Side-chain swaps in a minibinder against METTL21A

The target was the protein N-lysine methyltransferase METTL21A.

Target sequence: MKFTDSPVIELPVNDAVLSLQQDNGSMHVGTSVWPCSLVLVKFTERWASPSDNNPYASVLDFGGKRAVELGTGCGVAGMGLFLLGLTDLVLTDIAPVMPALKRNLKVNKPILRKTLKHSILYWNNAQQIAALNPPFDFVVATDVVYIRESVPSLVSAMETLVSDNGVVLLGYQLRAPEAHELFWELCDKAFHIEKVPHEHLHPDYAYEETDVFLLRKKNEKQ

Starting binder sequence: MSKYVEKLFKKYKNSKDEKLRELVLKFSFRYEWLKKFNGPDSKAVKRVLKRFLKQLKKYLEKN

Folding the sequences together gives this model.
């Protein structure tokens, strides 16, 4: 069983195993592990090898690239992608999530071999966004769309943070219809949207409810 | 118990109180995933529902 209420969930990433600590009793969404982050990590792992039969070889080229994660939560996607070669990465979330994130970074430090960079980021805080020194080659976000009121700031942050030639790596689940509708309305204006076919997801982490999207900025937007 | 809690999820999921809405959203999302992977009568589902009721009562009494 890959999704449980156990205080610890294990996620294999290549030859390593992440130990994912969750606080299921907290009021905060970000203190639990959610399928979207697992799905994105395993999708990336599946397509990590450079091969003539790899349609994602160029987009998942992590070497020498800068990345930021929005809404990192327990740090699952960030730690997984770091193990897959995205090593210049900063993990971000709001202040109440930081204890859960730091716990997970500490527990997994023997595997990661360092404490991953992390920073508090509220998506409507322009000073915090500027302090990250955008742009980034990758913006990573998993399961960040569930409150309509945060959606305009989220899309604006994604657009500001990702470079003109960069990619937003998005793990997505429909959580709240009003947030869902607004998010895609705004994304359609700002981005070219590519949905990863479900058959390209890792077969052990391909849930009906979850998708991976690749977003790239439109260069001519007004 | 599950019907009762499902009615509470529906009642509060659109609350103007952002903290109450986040509480309800977290536990309703956990409930649906745990039900899928563990079954509707599992210990995991019973625990998430019980935990939600405890947290909801605590929040409503405080606010």

All structures and binding effects described here were predicted by computation, and none was measured.

The first trial swapped binder lysine 36 to glutamate. The lysine had formed a salt bridge with target Glu209. Our model estimated that the swap greatly diminished binding relative to the starting design, which remained the parent, meaning the best design so far. The variant could not be placed reliably on the target, probably because like charges now faced each other.

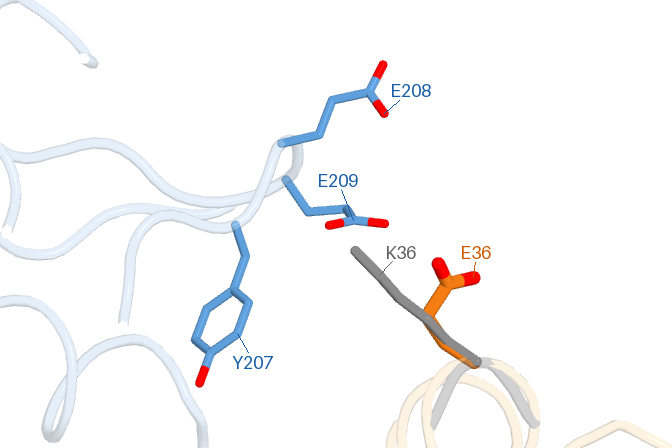
Lysine 36 to glutamate, overlaid on the parent's pose near target Glu209, with the old side chain gray, the new one orange and target residues blue. In every panel, a dashed line is a polar contact in that particular model; only those that persist from model to model count as bonds in the text.

The second trial changed binder lysine 26 to arginine. The lysine had hydrogen-bonded to target Thr31, Ser32 and the backbone of Asp23, Ser26 and His28. Predicted affinity declined, and the swap was dropped. No dependable pose emerged; perhaps arginine's broad, flat tip could not reproduce lysine's bonding geometry.

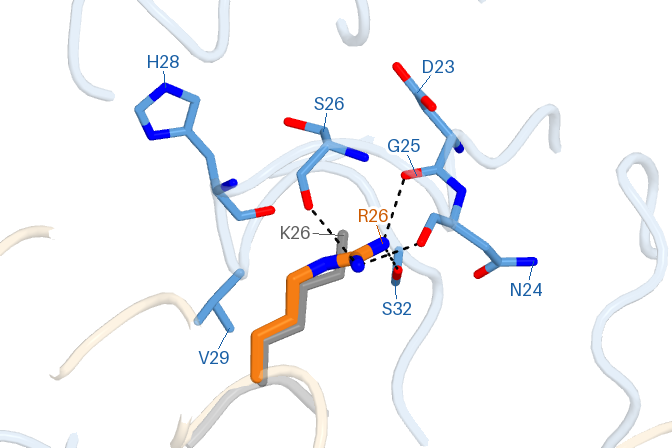
Lysine 26 to arginine, near target Asp23, Ser26 and His28.

The third trial combined binder glutamate 22 to glutamine with lysine 36 to arginine. Glu22 had hydrogen-bonded to the backbone of target Val29, and Lys36 had paired with target Glu209. With both swaps, the binder was expected to grip much more tightly, and it became the parent. Gln22 added a hydrogen bond to target His28, while Arg36 kept the salt bridge. Either swap, or both, could have supplied the gain.

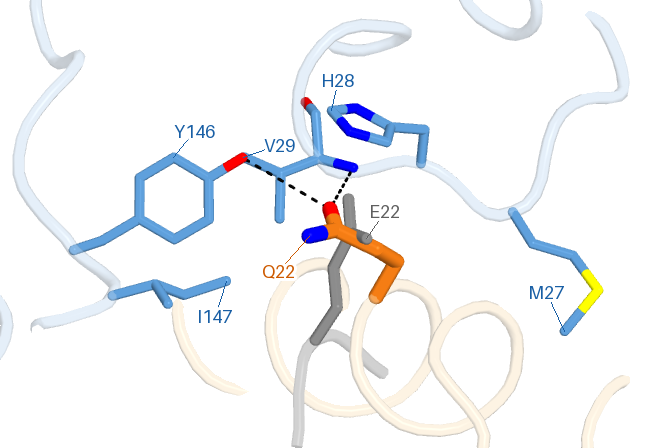
Glutamate 22 to glutamine, near target His28 and Val29.

The fourth trial took binder arginine 30 to lysine. The arginine had hydrogen-bonded to target Gln22 and rested against Trp34. The prediction was that binding weakened sharply, so arginine stayed. Lysine kept both contacts and added others, but binder Gln22 lost target His28 and binder Arg21 lost target Ile147. The cost may have arisen in those neighboring contacts.

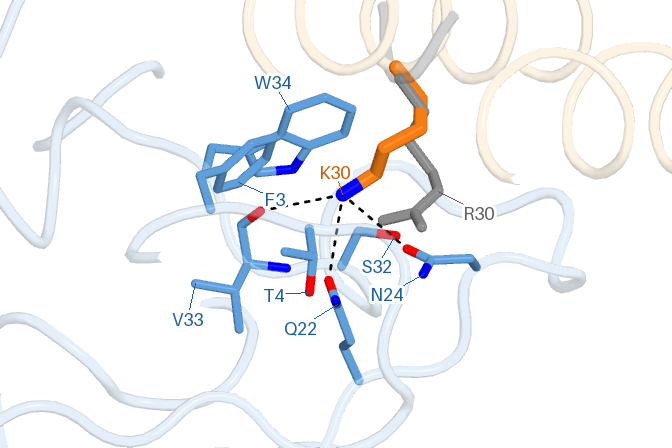
Arginine 30 to lysine, near target Gln22, Asn24 and Trp34.

The fifth trial swapped binder leucine 23 to isoleucine. The leucine had lain against target Met27, with a hydrogen bond between their backbones. Applied to this binder, the swap was predicted to be highly detrimental and was discarded. Isoleucine kept the same contacts, so they did not explain the loss.

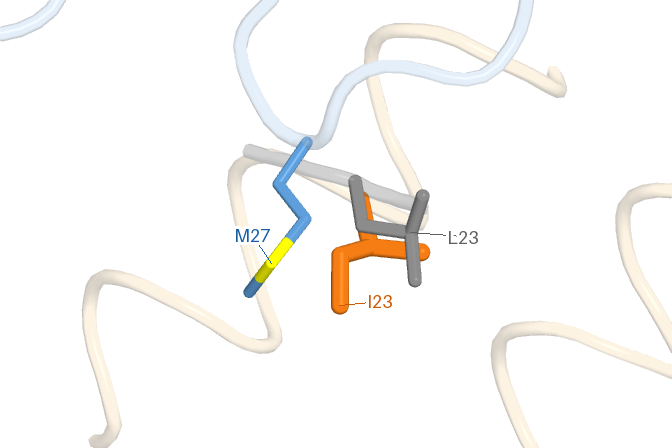
Leucine 23 to isoleucine, beside target Met27.

The sixth trial changed binder leucine 25, which nestled against target Tyr146 and Ile147, to asparagine. Our model estimated a large drop in binding, and leucine was retained. The variant's position on the target was uncertain. A polar amide was probably a poor partner for this hydrophobic patch.

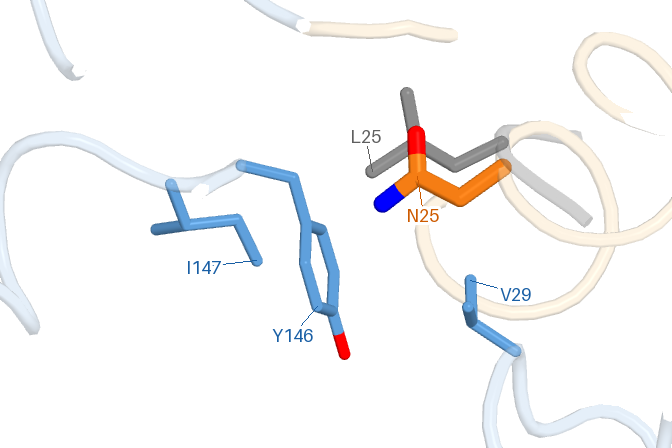
Leucine 25 to asparagine, overlaid on the parent's pose near target Tyr146 and Ile147.

The seventh trial swapped binder tryptophan 33 to asparagine. The tryptophan had spread across target Phe3, Pro35, Tyr207, Glu209 and Thr210 and hydrogen-bonded to Gln173. Predicted affinity improved, making this the new parent. Asn33 hydrogen-bonded to both Gln173 and Arg175, and binder Phe37 gained contact with target Met1 and Pro35. A compact polar group apparently suited the site and may have left room for Phe37.

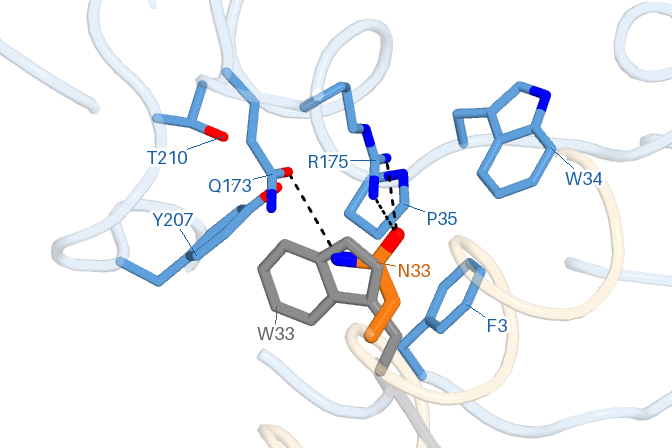
Tryptophan 33 to asparagine, near target Pro35, Gln173 and Arg175.

The eighth trial changed binder phenylalanine 27, which only grazed target Asn24, to asparagine. The resulting binder was expected to grip about as tightly as the parent, which was kept. Asn27 made no lasting contact, suggesting that this position contributed little.

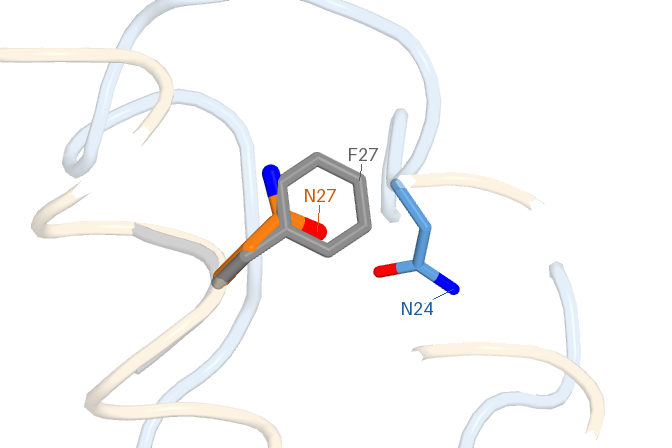
Phenylalanine 27 to asparagine, near target Asn24.

The ninth trial paired binder phenylalanine 29 to methionine with arginine 30 to lysine. Phe29 had sat against target Trp34, Tyr146 and Arg175, while Arg30 had hydrogen-bonded to target Gln22 and Asn24. The prediction was much weaker binding, and neither swap was kept. Met29 retained the ring's partners, but the binder shifted, and Lys30 took over the bond from binder Lys26 to the target's Asp23 backbone. Lys30 had already fared badly alone, so methionine's share remained unknown.

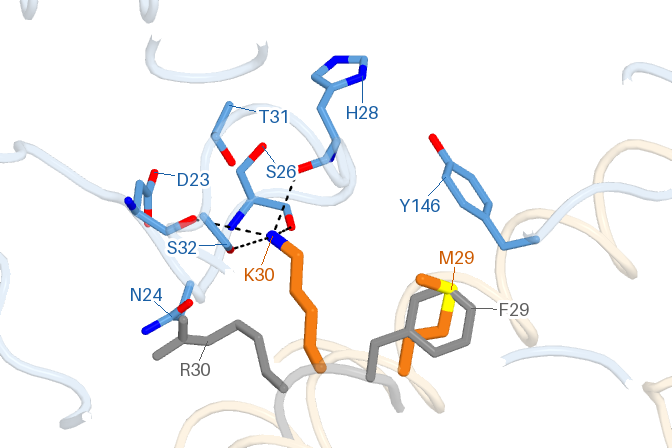
Phenylalanine 29 to methionine and arginine 30 to lysine, near target Asp23, Asn24 and Tyr146.

The tenth trial swapped binder lysine 26 to tyrosine. In this parent, the lysine had hydrogen-bonded to target Thr31 and the backbone of Asp23 and Ser26. The swap was predicted to be roughly neutral and was not adopted. Tyrosine lay against target Met27, His28, Val29 and Trp34 and hydrogen-bonded to Ser32. Ring contacts may have offset the lost bonds, so neither bulk nor charge alone seemed to explain arginine's earlier result.

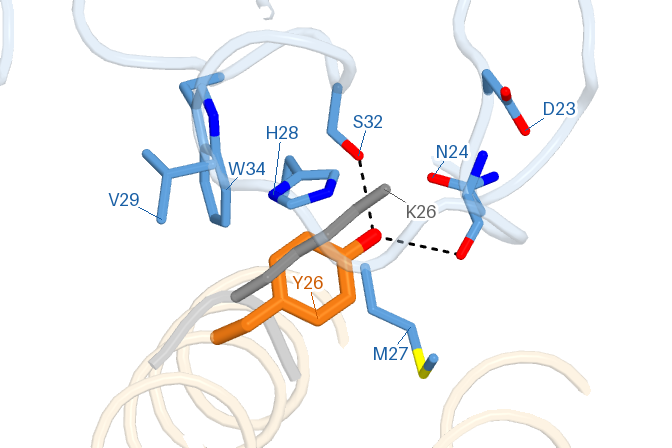
Lysine 26 to tyrosine, near target Met27, His28, Ser32 and Trp34.

The eleventh trial changed binder lysine 19, which touched target Met27, to leucine. Our model estimated that this boosted binding, and the variant became the parent. Leucine touched the same residue, and its nonpolar side chain plausibly matched methionine better than a charged one had.

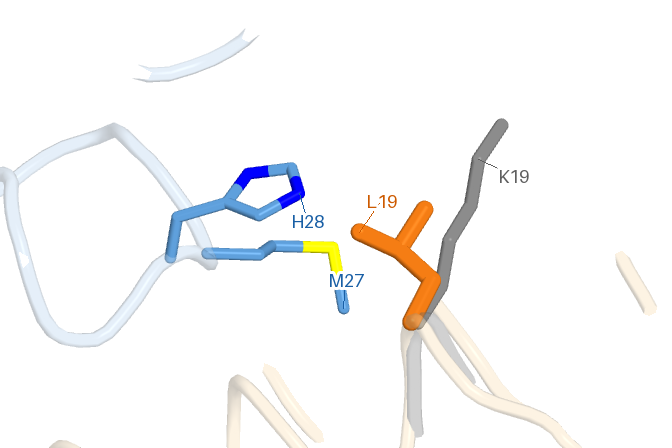
Lysine 19 to leucine, near target Met27 and His28.

The twelfth trial combined binder asparagine 33 to methionine with arginine 36 to lysine. Asn33 had hydrogen-bonded to target Gln173 and Arg175, and Arg36 had paired with target Glu209. Predicted affinity fell below the parent's, so both swaps were dropped. Lys36 preserved the salt bridge, while Met33 reached target Phe3 and Tyr207 but lost the hydrogen bonds. That loss was a plausible cause, although the swaps were not separated.

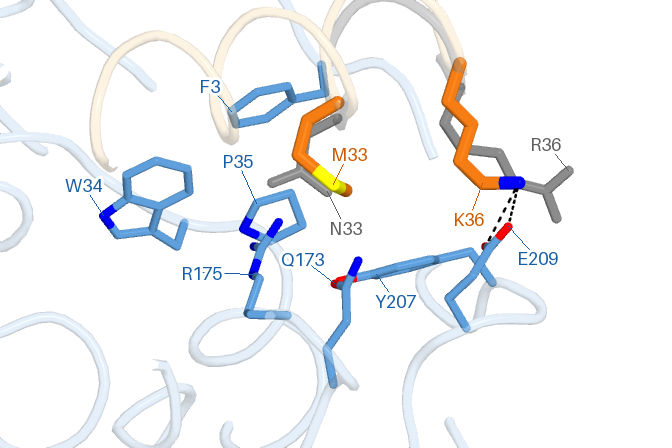
Asparagine 33 to methionine and arginine 36 to lysine, near target Gln173, Arg175 and Glu209.

The thirteenth trial took binder arginine 21 to leucine. The arginine had leaned on target Ile147 and formed a salt bridge with Glu149. After the swap, the expected grip was about the same, and the parent stood. Leucine merely brushed Ile147, so the salt bridge appeared dispensable.

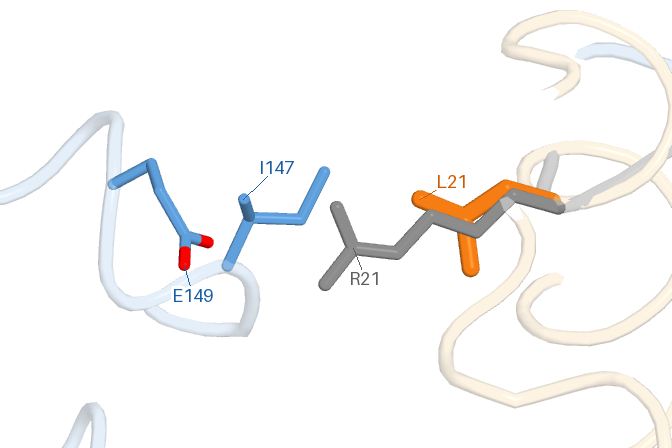
Arginine 21 to leucine, near target Ile147 and Glu149.

The fourteenth trial swapped binder leucine 34, which covered target Phe3, Thr4 and Asp5, to alanine. The prediction was weaker binding, so leucine stayed. Alanine reached only Phe3, and binder Asn33 lost its hydrogen bonds to target Gln173 and Arg175. Leucine's bulk probably helped hold this part of the helix in place.

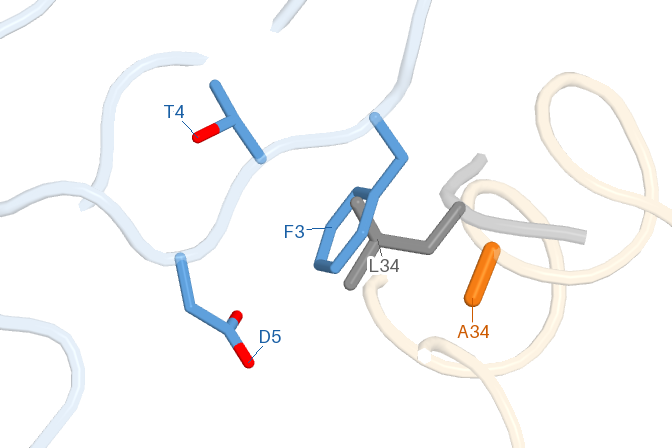
Leucine 34 to alanine, near target Phe3, Thr4 and Asp5.

The fifteenth trial paired binder glutamine 22 to tyrosine with lysine 26 to asparagine. Both old residues had touched target His28; Gln22 had also bonded to the Val29 backbone, and Lys26 to Thr31 and the Asp23 and Ser26 backbone. Together, the swaps were predicted to be strongly detrimental and were discarded. Tyr22 lay against target Ile147, Asn26 bonded to the target backbone at Met27 and Val29, and binder Arg21 and Leu23 lost contacts. The rearranged grip on this loop may have been responsible, but neither swap could be singled out.

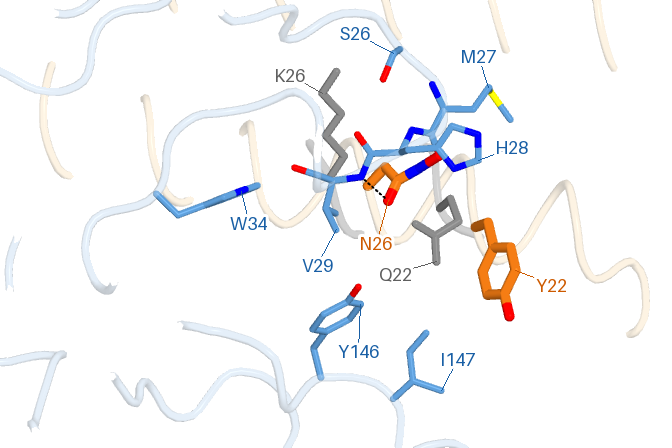
Glutamine 22 to tyrosine and lysine 26 to asparagine, near target Met27, His28, Val29 and Ile147.

The sixteenth trial combined binder phenylalanine 29 to isoleucine with alanine 44 to tyrosine. Phe29 had rested against target Trp34, Tyr146 and Arg175, whereas Ala44 had scarcely reached target Asp5. Our model estimated that binding diminished greatly, and the parent was retained. No trustworthy pose was found. Losing the ring at 29, crowding at 44, or both could have been the cause.

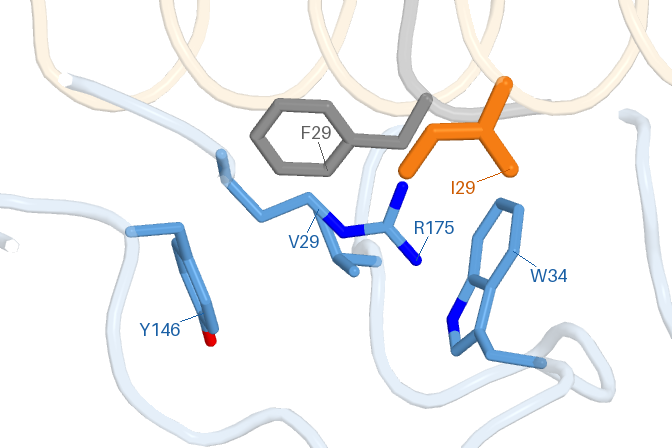
Phenylalanine 29 to isoleucine, near target Trp34, Tyr146 and Arg175.

The best design overall came from the eleventh trial and carried Leu19, Gln22, Asn33 and Arg36. It had a confidently modelled interface and was predicted to bind far better than the starting design.

Final binder sequence: MSKYVEKLFKKYKNSKDELLRQLVLKFSFRYENLKRFNGPDSKAVKRVLKRFLKQLKKYLEKN

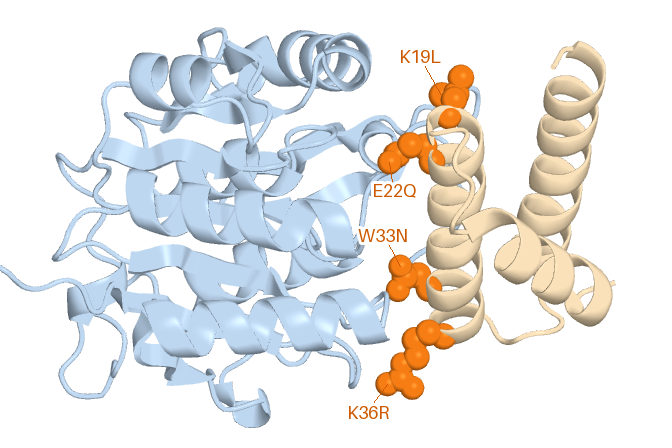
The final complex, with the target pale blue, the binder pale orange and side chains that differ from the start as orange spheres.

Against this target, the predictions favored an interface carried mainly by the binder's second helix. They favored leucines at binder positions 19 and 23 against target Met27, at 25 against Tyr146 and Ile147, and at 34 against Phe3, Thr4 and Asp5. On the polar side, they favored binder Asn33 facing target Gln173 and Arg175, binder Arg30 beside target Asn24 and Trp34, and a positive charge at 36 opposite target Glu209. Binder Gln22 and Arg36 were supported as a pair, and Phe29 was replaced only alongside other swaps, so the case for each was less direct.

Binder position 26 accepted lysine or tyrosine along the target's Asp23 to Ser32 stretch, while 21 and 27 tolerated the swaps tried. The predictions argued against a negative charge at 36, a polar group at 25 and a very small side chain at 34. They also disfavored the seemingly conservative choices of isoleucine at 23, arginine at 26 and lysine at 30.